User: A tryptophan sits among the nonpolar side chains of a helix in homoserine O-succinyltransferase, at the site this minibinder is modelled to cover.
The target: MYFCWGAIAAMNYFYGIKKRILAEKIFGIFPHLIIEPHPLLNGLSQGFIAPHARYAEMDKERIMQDPRLVINSVDDNGHLFMVSSKEKPEQNFIFSHIEYGRNGLRDEYRRVIAAHPDHHYKKPENYSMTSPLFQWKDTQKTFFNNWLKQVEKSKLVLN
The starting binder: QRRMVFVYFGNTPDNPGSAERQIEAFFNVLEDFFSPEELARRRREAEEMRRRYRAKMDPGVIPLVLDL

Predicted complex (target, then binder):
């Protein structure tokens, strides 16, 4: 399973899909759409909340053209959440920082402004840095529970 | 035979240590699913594997290797 920058790098390595560097950070909490079902998304509702923090996006047209790849989910702006492989069930590409805790976006913002205190940086959307809420907690728990179930299924098949 | 699970995180060139912070966040998620003793063992094993694996890999993508 590949997360954020690891997913971007791996999609280029395995499938030759290019990234585009964005002028503005995808930064905040967003509702998502499930386009194609996947076991990792089981029990998530349409409109599920998840965080993003990246300056890059994959070439979605090239992904749609590849018969080995599936776009499973995007946010309400069409930004990637998950891409999977039809041929390699271990290849799941997650572009969200779904592993972030309550303070994850705030801690990232604070690190960036501390490193460059004279620069203006985008604040995260739909997220209070003064009173952060863990709005994706249920999404995170459901997603990682689904992942642990897939891991367990894979061990049983090998026996 | 023992089957290892690989979870991959990437350091950006302008944000060194971002993969290590993501790994820490990932282990904090696993606290909901595993006992402290189980996680302590898995943290030590993953740290050992990460040191070996980092020596063999190109910079920028770091595997977290788990025996789940």
How do they meet?

Model: That tryptophan, target W147, touches binder V5, V7, F26 and L68. The binder's first strand pairs with target M1 and F3, while its first helix lies along target F144. All structures and outcomes here are computed, so experiments might show something different.

User: Each step edits the incumbent, the best binder so far. What happens with R21E, A25L, F33I and F34I?

Model: In the first helix, R21 touches target R111, A25 meets target E99, and F33 rests against target K141, F144, N145 and L148. Loop residue F34 also meets L148. The variant ranks far worse and is dropped. E21 forms a salt bridge with R111 and L25 adds target Y100, but I33 keeps only F144 and L148, and I34 just grazes L148. Losing the broad aromatic rings may outweigh the gains, though no edit is isolated.

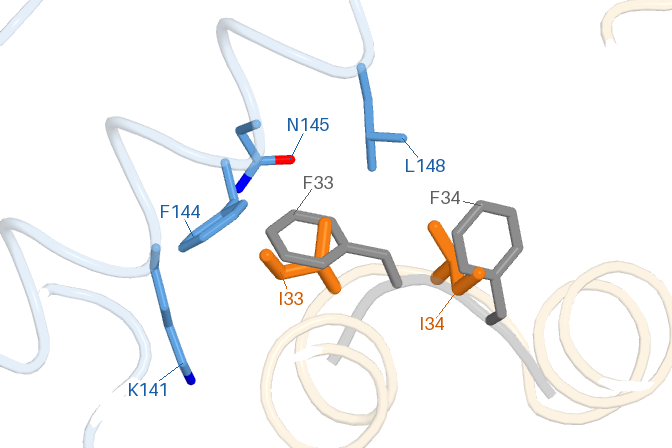
Binder F33I and F34I beside target K141, F144, N145 and L148, with old side chains gray, new ones orange and target residues blue. Here and below, any dashes link polar atoms that lie close in one sampled model; the description keeps to bonds found in a majority of the models.

User: What about A25D with M57I?

Model: A25 touches target E99, and M57, in a loop, has no lasting contact. The modelled interface improves, making this the incumbent. I57 nestles against target Y2, A9, A10, Y13 and F14, and binder D14 gains a salt bridge with target R111. Covering that nonpolar patch seems the likelier benefit, since D25 puts a negative charge beside E99, but the edits are not separated.

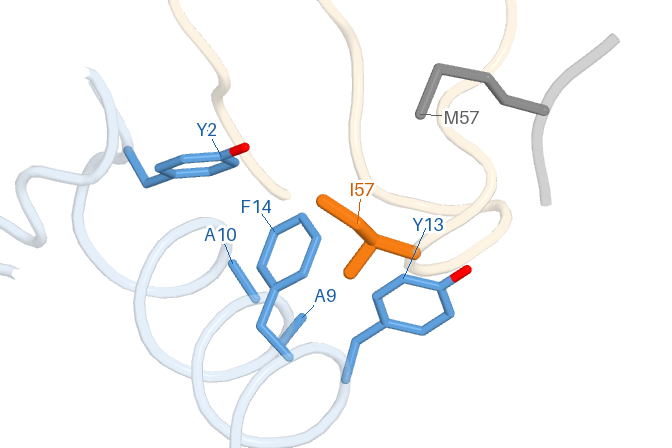
M57I near target Y2, A9, A10, Y13 and F14, with the old binder overlaid on the new pose.

User: And N15W?

Model: Loop residue N15 lies against target R111. The edit is predicted to be tolerated, without gain, so the incumbent stays. W15 meets the same arginine, and its larger ring apparently finds nothing more.

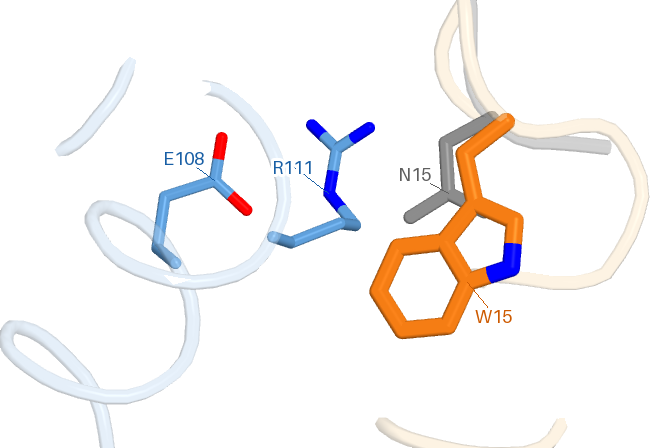
N15W beside target E108 and R111.

User: How does V29N fare?

Model: V29, in the first helix, touches target E99, Q140 and F144. This step comes out behind in the prediction. N29 hydrogen-bonds to Q140 and the E99 backbone, but binder F33 loses F144. The new bonds probably do not repay taking a polar amide out of water and placing it beside an aromatic ring.

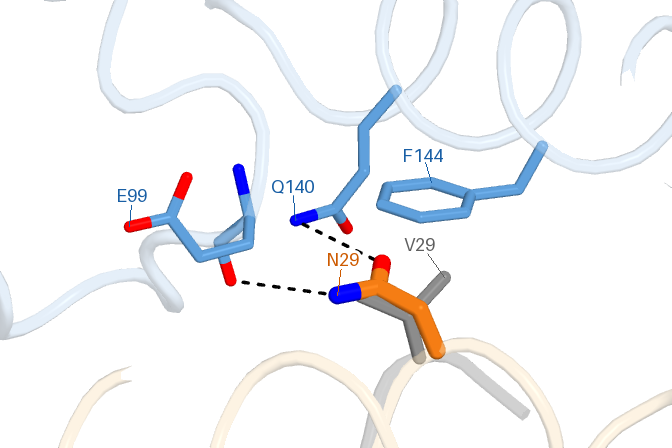
V29N among target E99, Q140 and F144.

User: What does R42I do?

Model: R42, in the second helix, has no steady partner on the target. The edit is predicted to be advantageous and is carried forward. I42 has no partner either, so the contacts do not explain the gain.

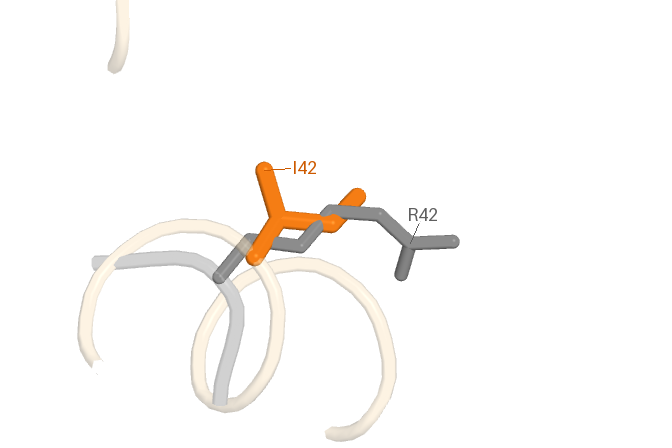
R42I, with no target residue near enough to draw.

User: Suppose V7M, F9N, F26I and F34Y come together?

Model: On the first strand, V7 touches target F3 and W147, and F9 also meets F3. F26 lies against target F144 and W147, and F34 against target L148. The modelled interface deteriorates, and the set is discarded. M7 keeps its partners, but N9 and Y34 only skim the target, and I26 trades W147 for target E99. Binder I57 also loses part of its patch. Reduced aromatic packing is a plausible cause.

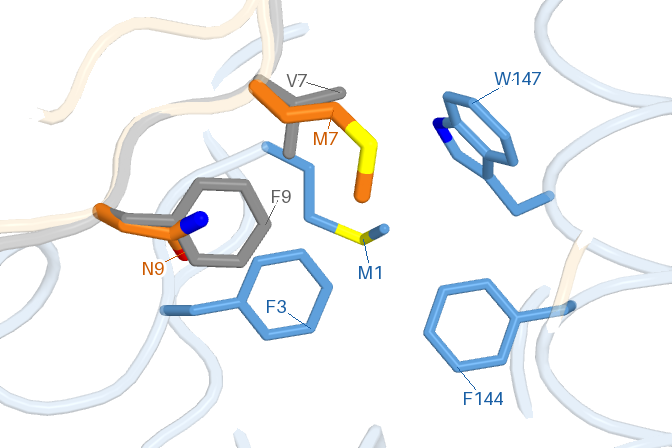
V7M and F9N near target M1, F3, F144 and W147.

User: What about T12S and M49E?

Model: Loop residue T12 touches target W5, while M49, in the second helix, has no lasting contact. The ranking hardly moves, and neither edit is kept. S12 still meets W5, suggesting the methyl group is dispensable, and E49 stays unengaged. Hydrogen bonds appear to target R111 and H97, perhaps offsetting binder D14's lost salt bridge.

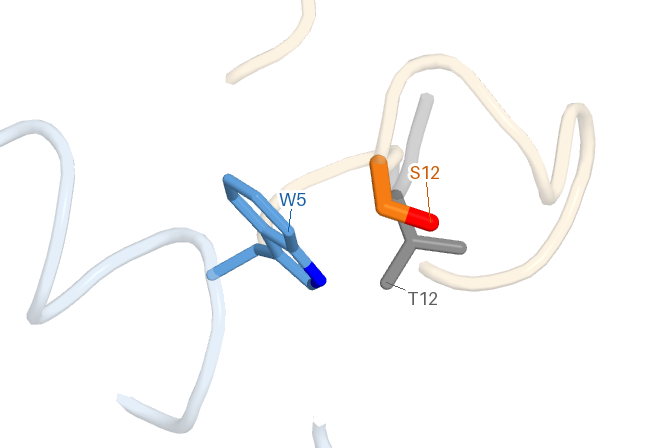
T12S beside target W5.

User: And M49E alone?

Model: M49 again starts without a target partner. This step comes out level in the prediction, leaving the incumbent in place. Binder L66 picks up target W147, but E49 gains no contact, and presumably lies too far away to matter.

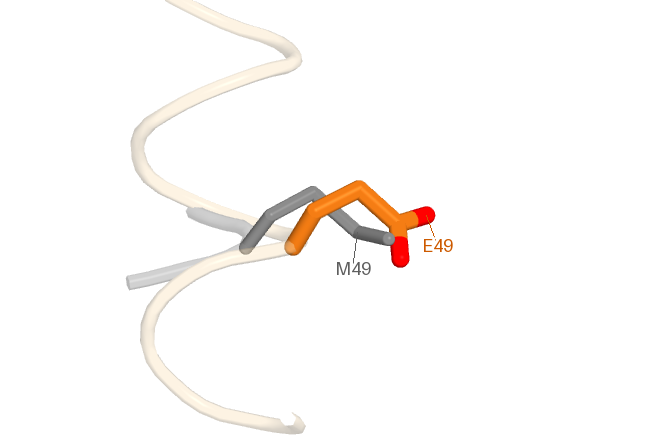
M49E, with no target residue in drawing range.

User: How do V7E and F9Y compare?

Model: Both original residues touch target F3, and V7 also meets target W147. The pair ranks worse. Y9 keeps F3, whereas E7 leaves it and hydrogen-bonds to the backbone of target M1. A carboxylate against W147 is probably costly, although the tyrosine could share the blame.

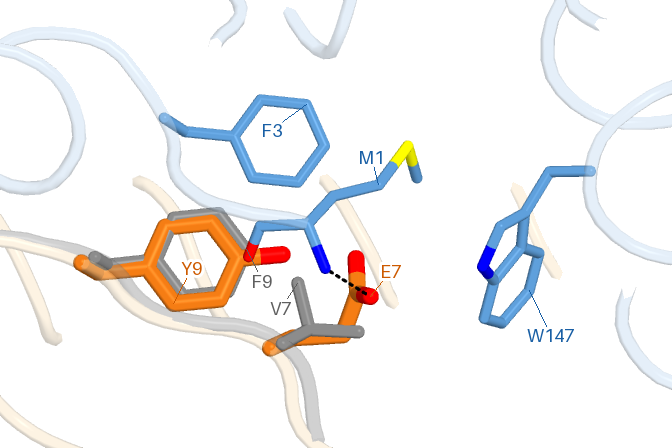
V7E and F9Y near target M1, F3 and W147.

User: What follows from F6Y, T12S, P63A and D67F?

Model: F6 pairs through its backbone with target M1, and T12 touches target W5. P63 and D67, on the second strand, have no steady contacts. The combination comes out ahead in the prediction and becomes the incumbent. Y6 and S12 keep the old contacts, A63 makes none, and F67 reaches target V157. Binder R2 now pairs with the V157 backbone, and binder Q1 meets target L156. The new ring may help secure the target's nonpolar tail, but no single edit can be credited.

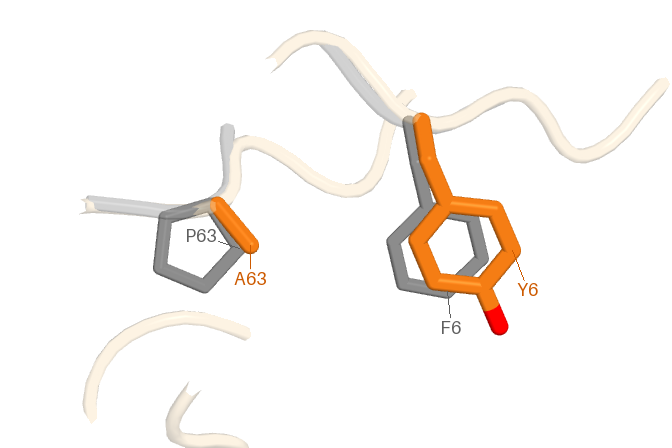
F6Y and P63A, with no target residue close enough to show.

User: What about N15Q?

Model: N15 now hydrogen-bonds to target E108 and R111. The modelled interface holds about steady, so N15 stays. Q15 keeps only the E108 bond, which suggests the arginine contact contributes little.

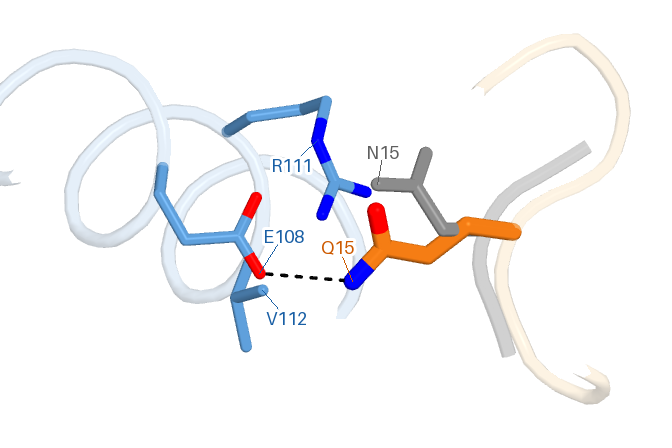
N15Q near target E108, R111 and V112.

User: And F34Y by itself?

Model: F34 leans on target L148. Tyrosine is predicted to be tolerated, with no advantage, and is not adopted. Its ring still meets L148, so this edit alone is unlikely to explain the earlier setback that includes it.

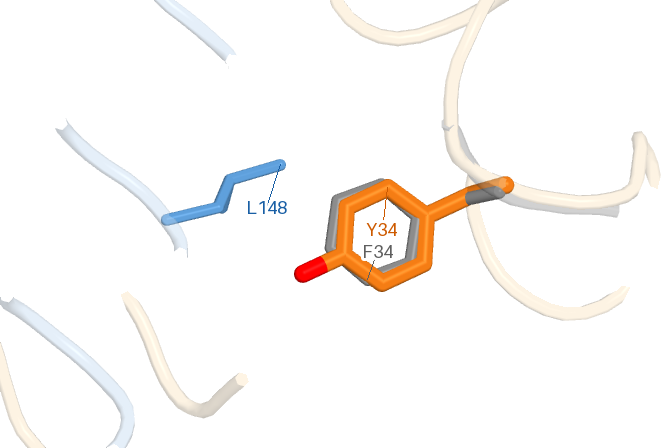
F34Y beside target L148.

User: What happens with D32Y, F34L, I57T and L66Y?

Model: D32, in the first helix, grazes target K141, F34 touches target L148, and L66, on the second strand, meets target W147. I57 covers the patch around target Y13. This step falls far behind in the prediction. Y32 rests on K141 and Y66 shifts to target V151, but L34 and T57 lose their contacts, and the backbone pairing with target V157 disappears. Smaller, polar threonine probably suits the patch poorly, though the other edits may contribute.

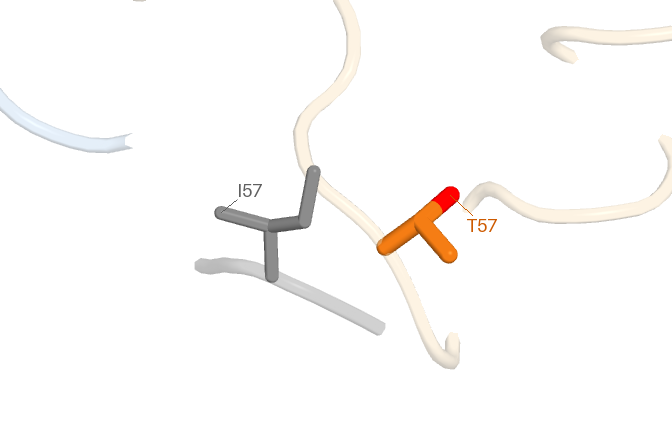
I57T, with the old binder overlaid on the new pose and no target residue near enough to draw.

User: How about Q1I and F9L?

Model: Q1, at the binder's tip, touches target L156, and F9 touches target F3. Together the edits are predicted to be damaging. L9 retains F3, but I1 disengages, and binder R2, R3 and M4 lose contacts with target L156 or V157. A looser hold on the tail may be responsible, as may the missing ring at position 9.

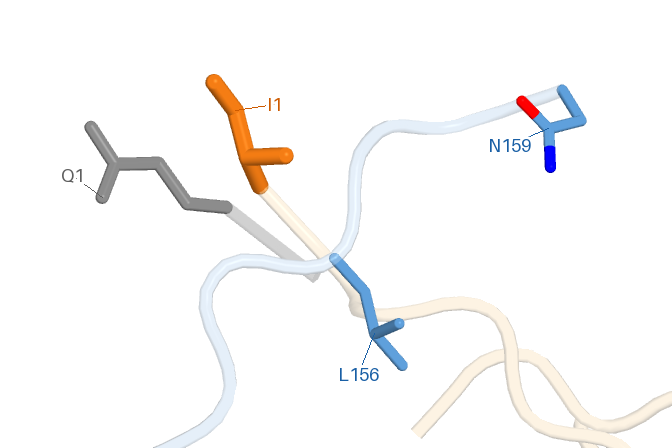
Q1I near target L156 and N159.

User: What does M4D do?

Model: M4, on the first strand, lies against target V157. The variant ranks about the same and is not kept. D4 has no stable contact and binder R2 loses its backbone pairing, but new hydrogen bonds to target S154 and K155 may compensate.

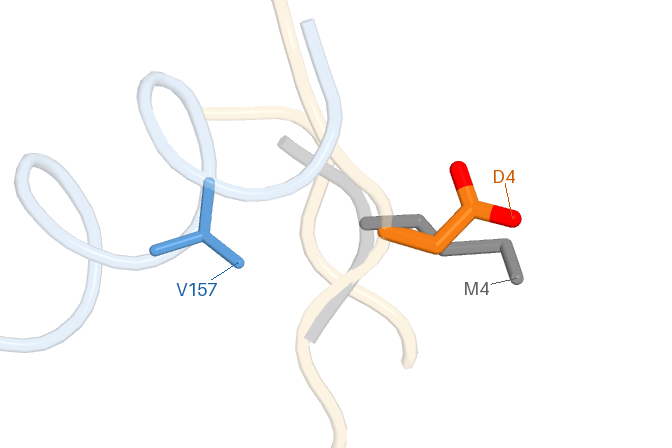
M4D beside target V157.

User: And M4V?

Model: The starting point is again M4 against target V157. The prediction is essentially unchanged, and the incumbent stands. V4 preserves that contact, but since aspartate does about as well without it, this side chain seems to matter little.

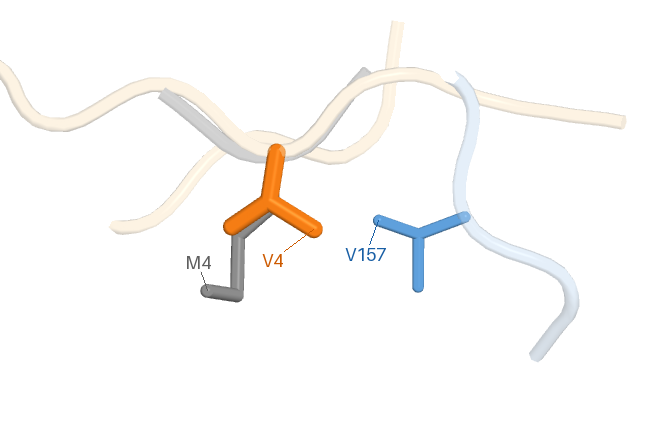
M4V beside target V157.

User: Which design is best overall?

Model: The incumbent carrying F6Y, T12S, A25D, R42I, M57I, P63A and D67F ranks far better than the start, and its interface is predicted with confidence.
Its sequence: QRRMVYVYFGNSPDNPGSAERQIEDFFNVLEDFFSPEELARIRREAEEMRRRYRAKIDPGVIALVLFL

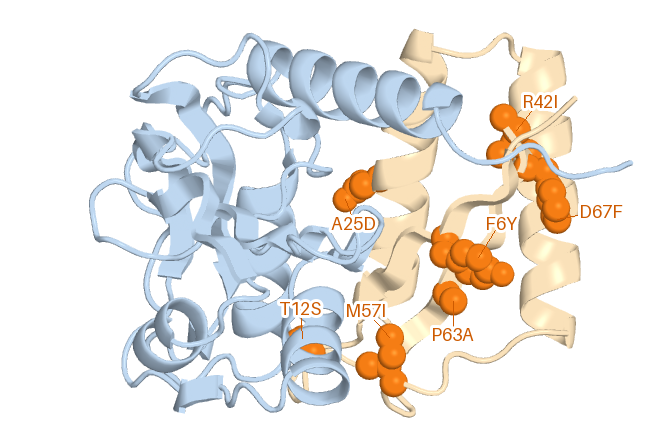
The whole final complex, with the target pale blue, the binder pale orange and side chains that differ from the start as orange spheres.

User: What does this target want from a binder?

Model: The predictions favor backbone pairing surrounded by nonpolar packing. Binder positions 6 and 8 pair with the target's opening strand, and position 2 with its tail, where binder Q1 and F67 also rest. Nonpolar V7 and V29 and aromatic F9, F26 and F33 cover the surface formed by target F3, F144, W147 and L148. Binder position 34 takes phenylalanine or tyrosine, and I57 fits the patch around target Y13 and F14. Most of these preferences are inferred from grouped edits, with valine over asparagine at 29 shown directly.

Binder positions 4, 15 and 49 look permissive. The predictions argue against shrinking the central aromatic rings or putting polar side chains at 7, 29 and 57, even when the design gains a hydrogen bond or salt bridge in exchange.